The target was an SMI1/KNR4 family protein.

Target sequence: MEFKRYVAKMDLNSPGTENRIEEVQMGLGIRFPIEYINFMLNSNGAEGFVSESYLAIWPLEKLISLNEEYAVKEFTPELVYFGSDGGGLAYAFDISRPIISIVEFPFESIRIEDAKFCGNTFIEFLDCLYHKSNP

Starting minibinder sequence: SLEEYKEMREELEEELEELKEEVKEAKISKEDREELIEDVDELLEILEELKENEEADEKEWRDIVLYVKQLTQFIKDQLEFYAKMAQ

Co-folded model of the target and the binder:
Amino acid sequence: MEFKRYVAKMDLNSPGTENRIEEVQMGLGIRFPIEYINFMLNSNGAEGFVSESYLAIWPLEKLISLNEEYAVKEFTPELVYFGSDGGGLAYAFDISRPIISIVEFPFESIRIEDAKFCGNTFIEFLDCLYHKSNP
Amino acid sequence: SLEEYKEMREELEEELEELKEEVKEAKISKEDREELIEDVDELLEILEELKENEEADEKEWRDIVLYVKQLTQFIKDQLEFYAKMAQ
Repeated sequence: MEFKRYVAKMDLNSPGTENRIEEVQMGLGIRFPIEYINFMLNSNGAEGFVSESYLAIWPLEKLISLNEEYAVKEFTPELVYFGSDGGGLAYAFDISRPIISIVEFPFESIRIEDAKFCGNTFIEFLDCLYHKSNP
Repeated sequence: SLEEYKEMREELEEELEELKEEVKEAKISKEDREELIEDVDELLEILEELKENEEADEKEWRDIVLYVKQLTQFIKDQLEFYAKMAQ
């Protein structure tokens, strides 16, 4: 798949399932982008380096609980978190428009204005991380 | 409700005290340990100030408790990351 070069330095997991994806989509009120779904059906989350950028993609089983613990719906209902850079930035789907994009967002912020665009698709997001650290 | 948020404050206080002990025992750098302990202590102080604020209404309780909850999870994730990188 198109993911191979981006995840070459990441630890992958066993595949997710369509049933679990549907449960999480219903619980979060989101329709995940197709490229993210395809990734999760091959690897239920992952963590490691995209070139030199650290990326954690949370497993499906943790998405509802982590979005609840981070009070995402209460502070930034435009977002659904799905991972992090291992530091101060969450990676999130922006669901404010019908076509979902991906942003980075500081974990310590409660202001949607702090979100920074990071791709129109999941592949673009990975490509952004790849080229950010691999000029 | 206000009663729910007061329960959450108590639960968060216990969680933060446990987290502080985890940070003290973790195999992480001295610098990272000091950073996380300072962060935990700051959140504990915020919870104590809320407890002592007789004029705080339900909205203020909700906003502060949820903010502390968010930052508590952030500290947990930071600890996990620091411990992973130290190996």

Nothing was measured in a laboratory: every structure and outcome here is a computational prediction.

## Step 1: F74R

Variant F74R was predicted to lower affinity sharply. Binder F74, on the third helix, had rested against target G87, G88, F107 and E108, whereas the arginine variant could not be placed on the target with confidence. Glycines leave backbone exposed, which probably suited a flat ring better than a flexible, charged chain. The starting design remained the reference, the best design so far.

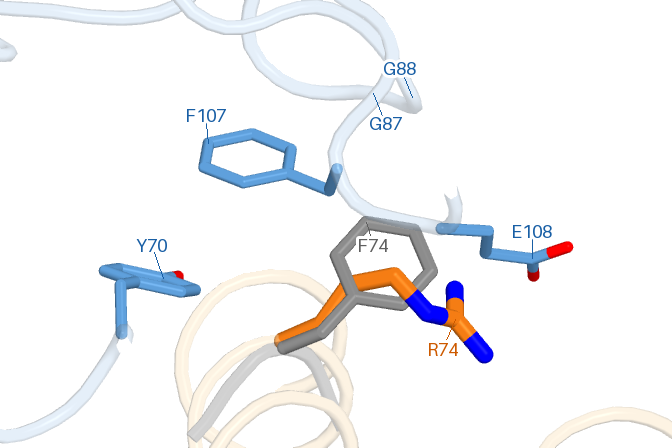
F74R beside target Y70, G87, G88, F107 and E108, with the old side chain gray, the new one orange and target residues blue. In every panel, a dashed line is a polar contact in that particular model; some don't hold up in repeat predictions, and the text doesn't count them.

## Step 2: F81Y

The F81Y variant's predicted affinity sank below that of the reference. Further along the third helix, either ring lay against target Y54 and G86, so the contacts did not explain the cost of the added hydroxyl.

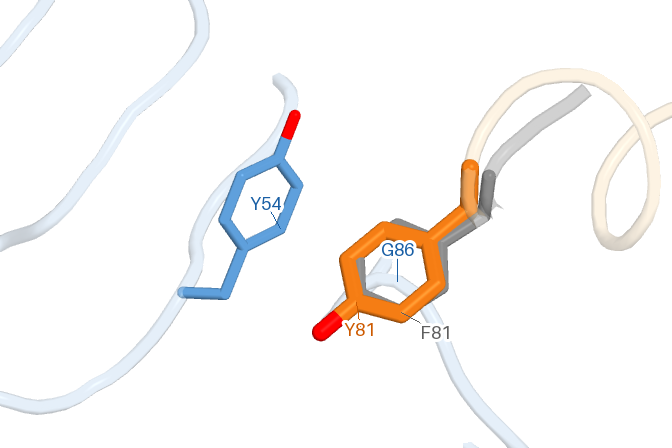
F81Y with target Y54 and G86.

## Step 3: A86L

The binder bearing A86L performed like the reference in the model. Near the end of the third helix, neither alanine nor leucine made lasting contact with the target, presumably leaving the extra hydrophobic surface unused. The replacement was not kept.

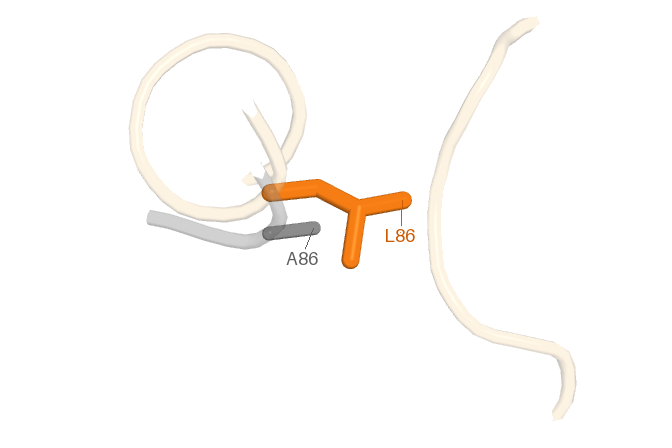
A86L, with no target residue near enough to be drawn.

## Step 4: Y67F

Against the target, Y67F made for a worse predicted binder. Binder Y67, also on the third helix, had leaned on target I110, while phenylalanine only grazed target F75, E108 and I110. The hydroxyl may have helped position the ring, although it showed no hydrogen bond to the target.

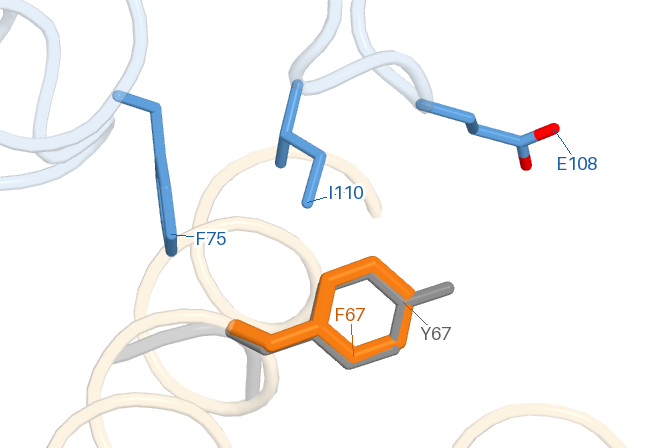
Y67F with target F75, E108 and I110.

## Step 5: K84R

Variant K84R was computed to weaken binding. Late in the third helix, lysine had both lain against target E47 and formed a salt bridge with it. Arginine kept the bridge but lost the packing, suggesting that shape mattered here as well as charge.

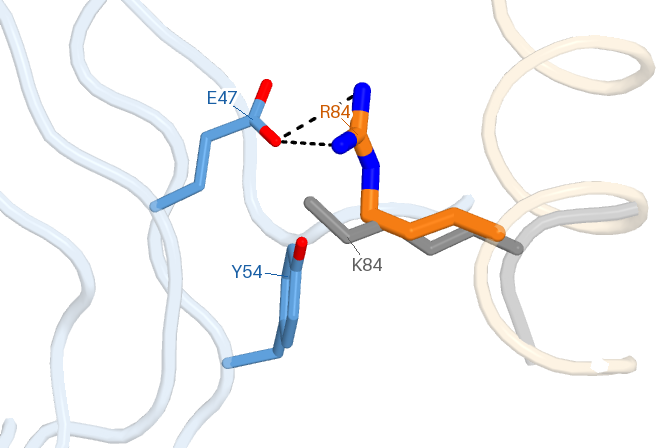
K84R with target E47 and Y54.

## Step 6: L66F

The L66F variant's predicted affinity rose above that of the reference. Binder L66, on the third helix, had touched target E74 and F75. Phenylalanine kept those contacts and reached target A71, while binder K69 gained a salt bridge to target E69. The larger ring probably covered this patch more fully. L66F was carried forward as the new reference.

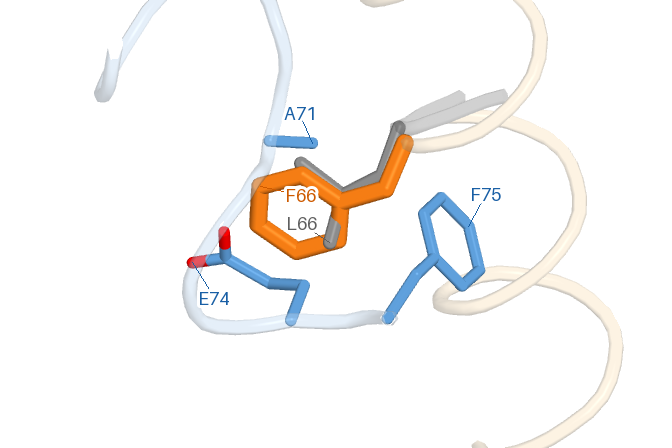
L66F with target A71, E74 and F75.

## Step 7: L71M

The binder bearing L71M was modelled as a match for the reference. Midway along the third helix, methionine met target E108 as leucine had. Binder Q70 moved its hydrogen bond from the backbone of target Y70 to that of F107 and gained contact with target F75, and binder Q78 touched target G87. These shifts brought no evident net benefit, and leucine stayed.

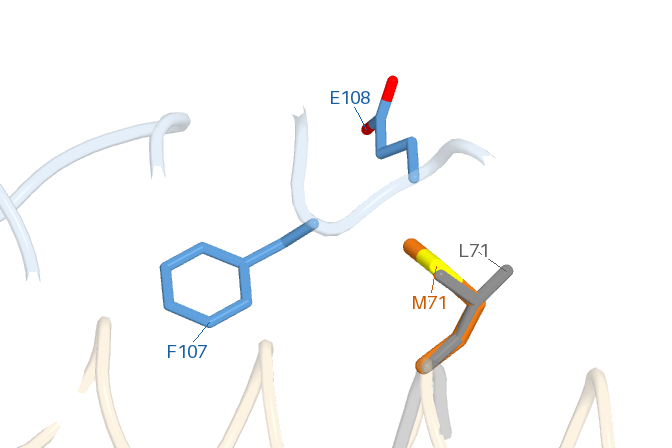
L71M with target F107 and E108.

## Step 8: R62F

R62F made for a far worse binder in the prediction. Binder R62, early in the third helix, had only brushed target E74, yet with phenylalanine no reliable bound arrangement emerged. So faint a contact did not explain the loss, though removing a positive charge near an acidic surface may have contributed.

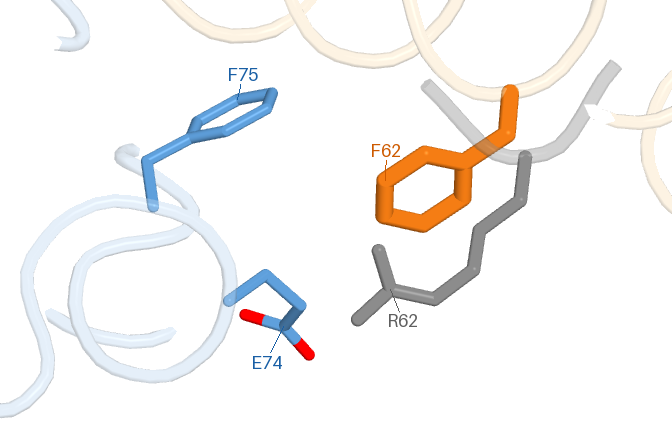
R62F with target E74 and F75.

## Step 9: Q70K

Variant Q70K was predicted to enhance affinity. Binder Q70, in the middle of the third helix, had touched target Y70 and hydrogen-bonded to its backbone. Lysine preserved this, added hydrogen bonds to target Y81 and the backbone of target F107, and lay along target F75 and I110. Binder K69 lost its salt bridge to target E69.

Lysine carries a hydrogen-bond donor at the end of a long hydrocarbon stem, so either packing or polar bonding could have helped. Q70K joined L66F in the reference.

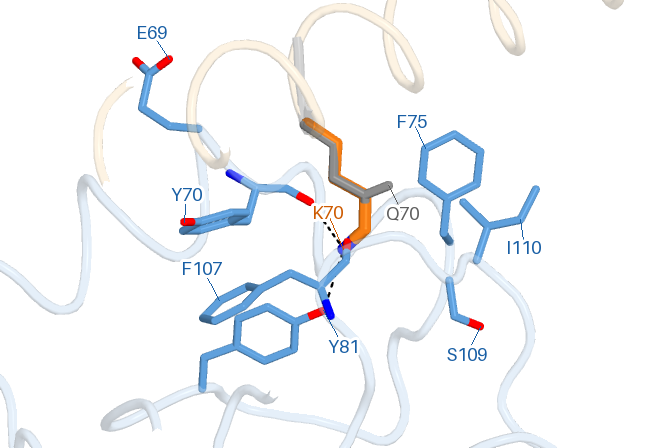
Q70K among target Y70, F75, Y81, F107 and I110.

## Step 10: F74V

The F74V variant's computed affinity fell far below that of the reference. Binder F74 had covered target G88, F107 and E108, whereas valine touched target Y70 and F107. The short, branched side chain probably could not span the ring's surface, and the return of the salt bridge between binder K69 and target E69 did not compensate.

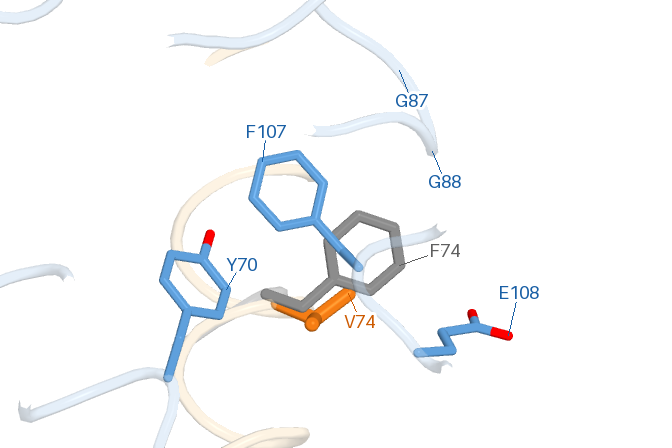
F74V with target Y70, G87, G88, F107 and E108.

## Step 11: F74H

The binder bearing F74H was expected to bind about as well as the reference. Histidine gave up target G88 and E108, but sat against target Y70 and F107 and hydrogen-bonded to the backbone of target G87. Valine had the same packing partners, so the flat ring, the hydrogen bond or both probably made the difference. The reference kept F74.

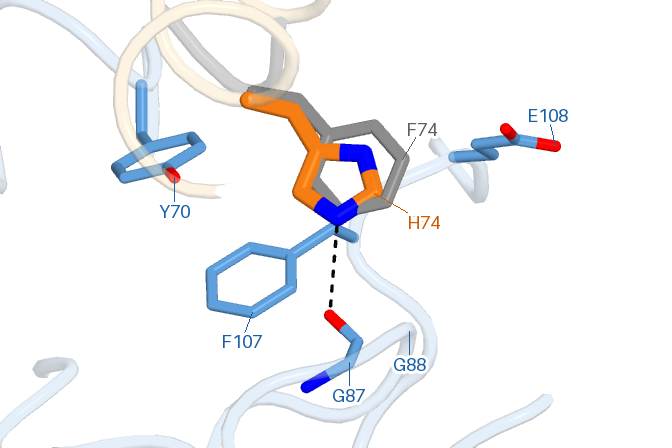
F74H with target Y70, G87, G88, F107 and E108.

## Step 12: K70M

Against the target, K70M left predicted binding essentially unchanged. Methionine lost lysine's hydrogen bonds but still lay along target Y70, F75 and I110 and added target E108, while binder K69 regained its bridge to target E69. This suggested that a long, flexible chain supplied much of the benefit here, or that the new contacts offset the missing bonds. Lysine was retained.

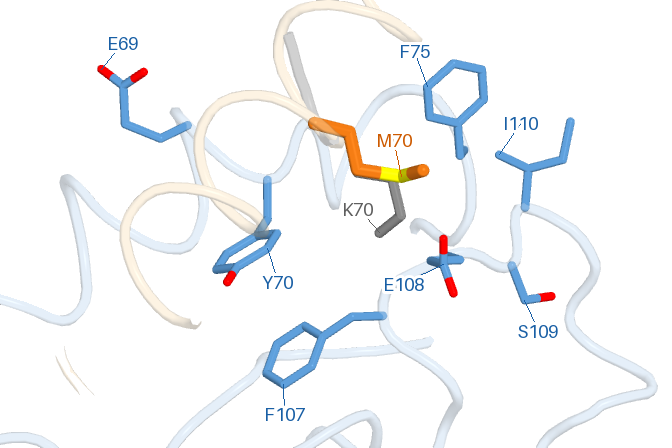
K70M among target Y70, F75, E108 and I110.

## Step 13: F81Q

Variant F81Q was computed to preserve affinity. Glutamine stayed against target G86 but lost the ring's contact with target Y54, which therefore seemed dispensable in this reference. The replacement was not adopted.

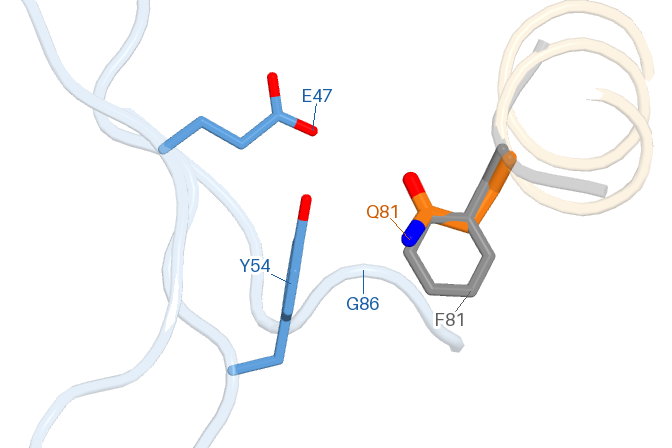
F81Q with target E47, Y54 and G86.

## Step 14: K70Y

The K70Y variant's predicted affinity dropped far below that of the reference. The new tyrosine touched target Y70, F75 and F107 and still hydrogen-bonded to target Y81 and the F107 backbone, but lost target I110 and the bond to the target's Y70 backbone.

Although binder K69 regained its bridge to target E69, binder Y67 parted from target I110, and binder L71 and F74 from target E108. The rigid ring probably satisfied its own site while pushing its neighbours off theirs.

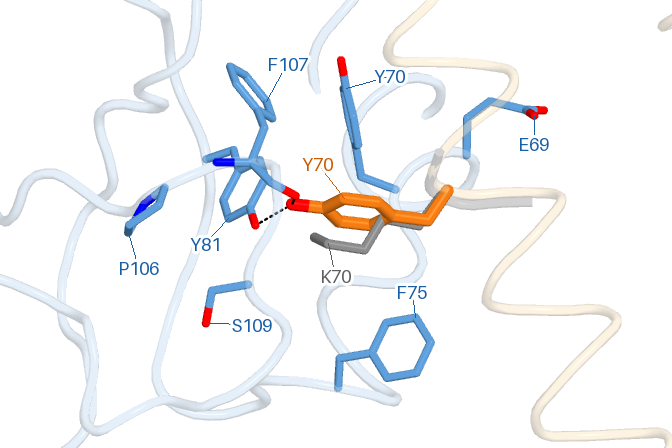
K70Y among target Y70, F75, Y81 and F107.

## Step 15: D63P

The binder bearing D63P performed much like the reference in the prediction. Both residues only skimmed target F75, and binder R62 gained a salt bridge to target E74. Proline usually disrupts helices, but may have been tolerated this early in the third helix. It was not carried forward.

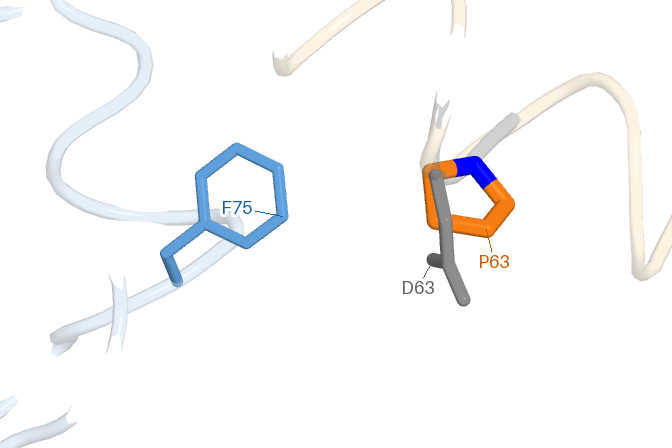
D63P with target F75.

## Step 16: F81W

F81W made for a binder of about the same modelled strength. Tryptophan kept the contacts with target Y54 and G86 and added a hydrogen bond to the G86 backbone. The larger ring and extra bond brought no clear gain, so phenylalanine stayed.

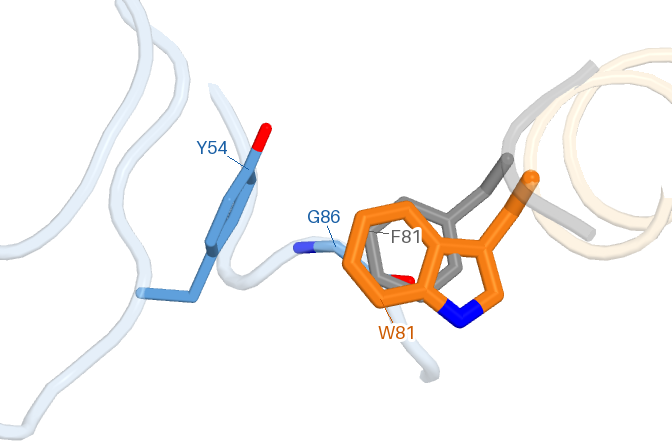
F81W with target Y54 and G86.

## Step 17: F81N

Variant F81N was predicted to maintain affinity. Asparagine exchanged the packing against target Y54 and G86 for a hydrogen bond to the G86 backbone, and was not kept. Binder position 81 thus accepted very different side chains, leaving tyrosine's setback in the starting design unexplained.

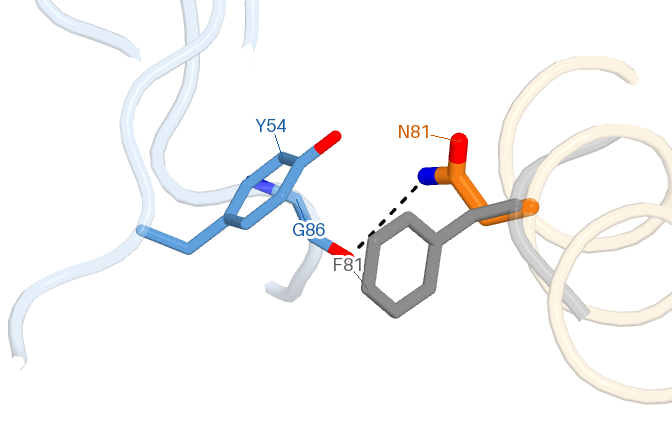
F81N with target Y54 and G86.

## Step 18: F74T

The F74T variant's expected affinity sank far below that of the reference. Threonine held on to target F107 alone, losing G88 and E108. Like valine, it is short, branches next to the backbone and is a modest helix former, so it probably fell short for similar reasons.

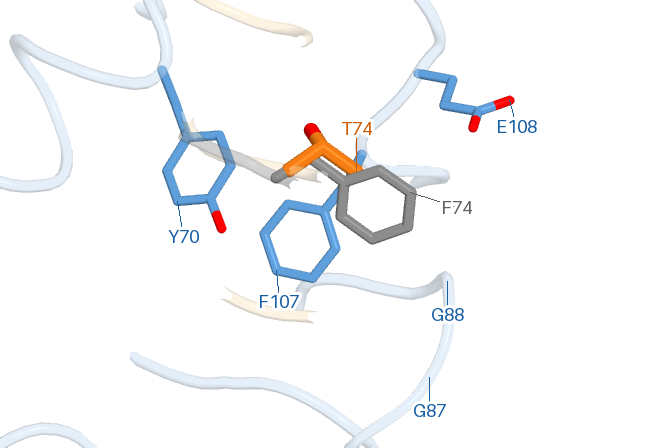
F74T with target Y70, G87, G88, F107 and E108.

## Step 19: F74Y

The binder bearing F74Y ran level with the reference in the model. Tyrosine reproduced phenylalanine's contacts with target G88, F107 and E108, supporting the inference that this surface favored an aromatic ring. The hydroxyl added no contact, and the reference stood.

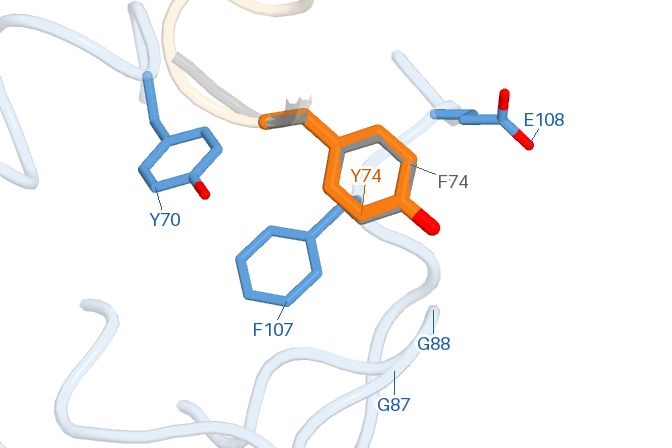
F74Y with target Y70, G87, G88, F107 and E108.

## The resulting design

The best design overall was L66F+Q70K. It had a confidently modelled interface and was predicted to bind far better than the starting design.

Final sequence: SLEEYKEMREELEEELEELKEEVKEAKISKEDREELIEDVDELLEILEELKENEEADEKEWRDIVFYVKKLTQFIKDQLEFYAKMAQ

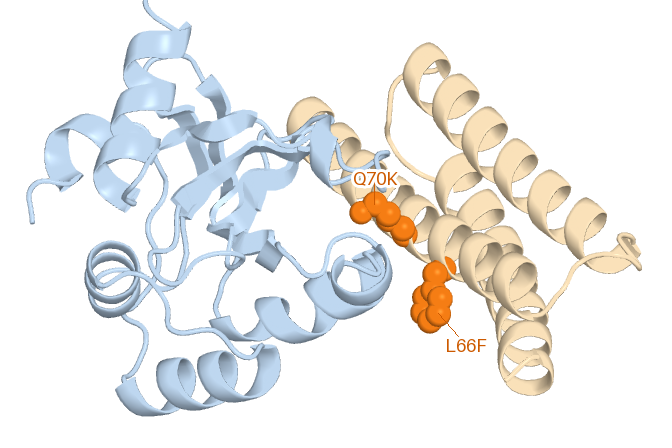
The whole final complex, with the target pale blue, the binder pale orange and the side chains of L66F+Q70K as orange spheres.

## What the target wanted from a binder

The predictions favored an interface carried by the binder's third helix, especially positions 66, 67, 70 and 74. At 66, they preferred phenylalanine to leucine against target A71, E74 and F75, and at 67, tyrosine to phenylalanine beside target I110. At 70, they favored a long, flexible side chain, lysine or methionine, reaching target Y70, F75 and I110. At 74, they called for an aromatic ring (phenylalanine, tyrosine or histidine) next to target F107 and the glycine-rich loop.

Further out, lysine was preferred to arginine at binder position 84, opposite target E47. Binder position 81 tolerated glutamine, asparagine and tryptophan, though none improved on phenylalanine and tyrosine did worse in the starting design.

The predictions argued most strongly against arginine or short, branched residues at binder position 74, a bulky tyrosine at 70, and phenylalanine in place of R62, however little that arginine appeared to touch the target.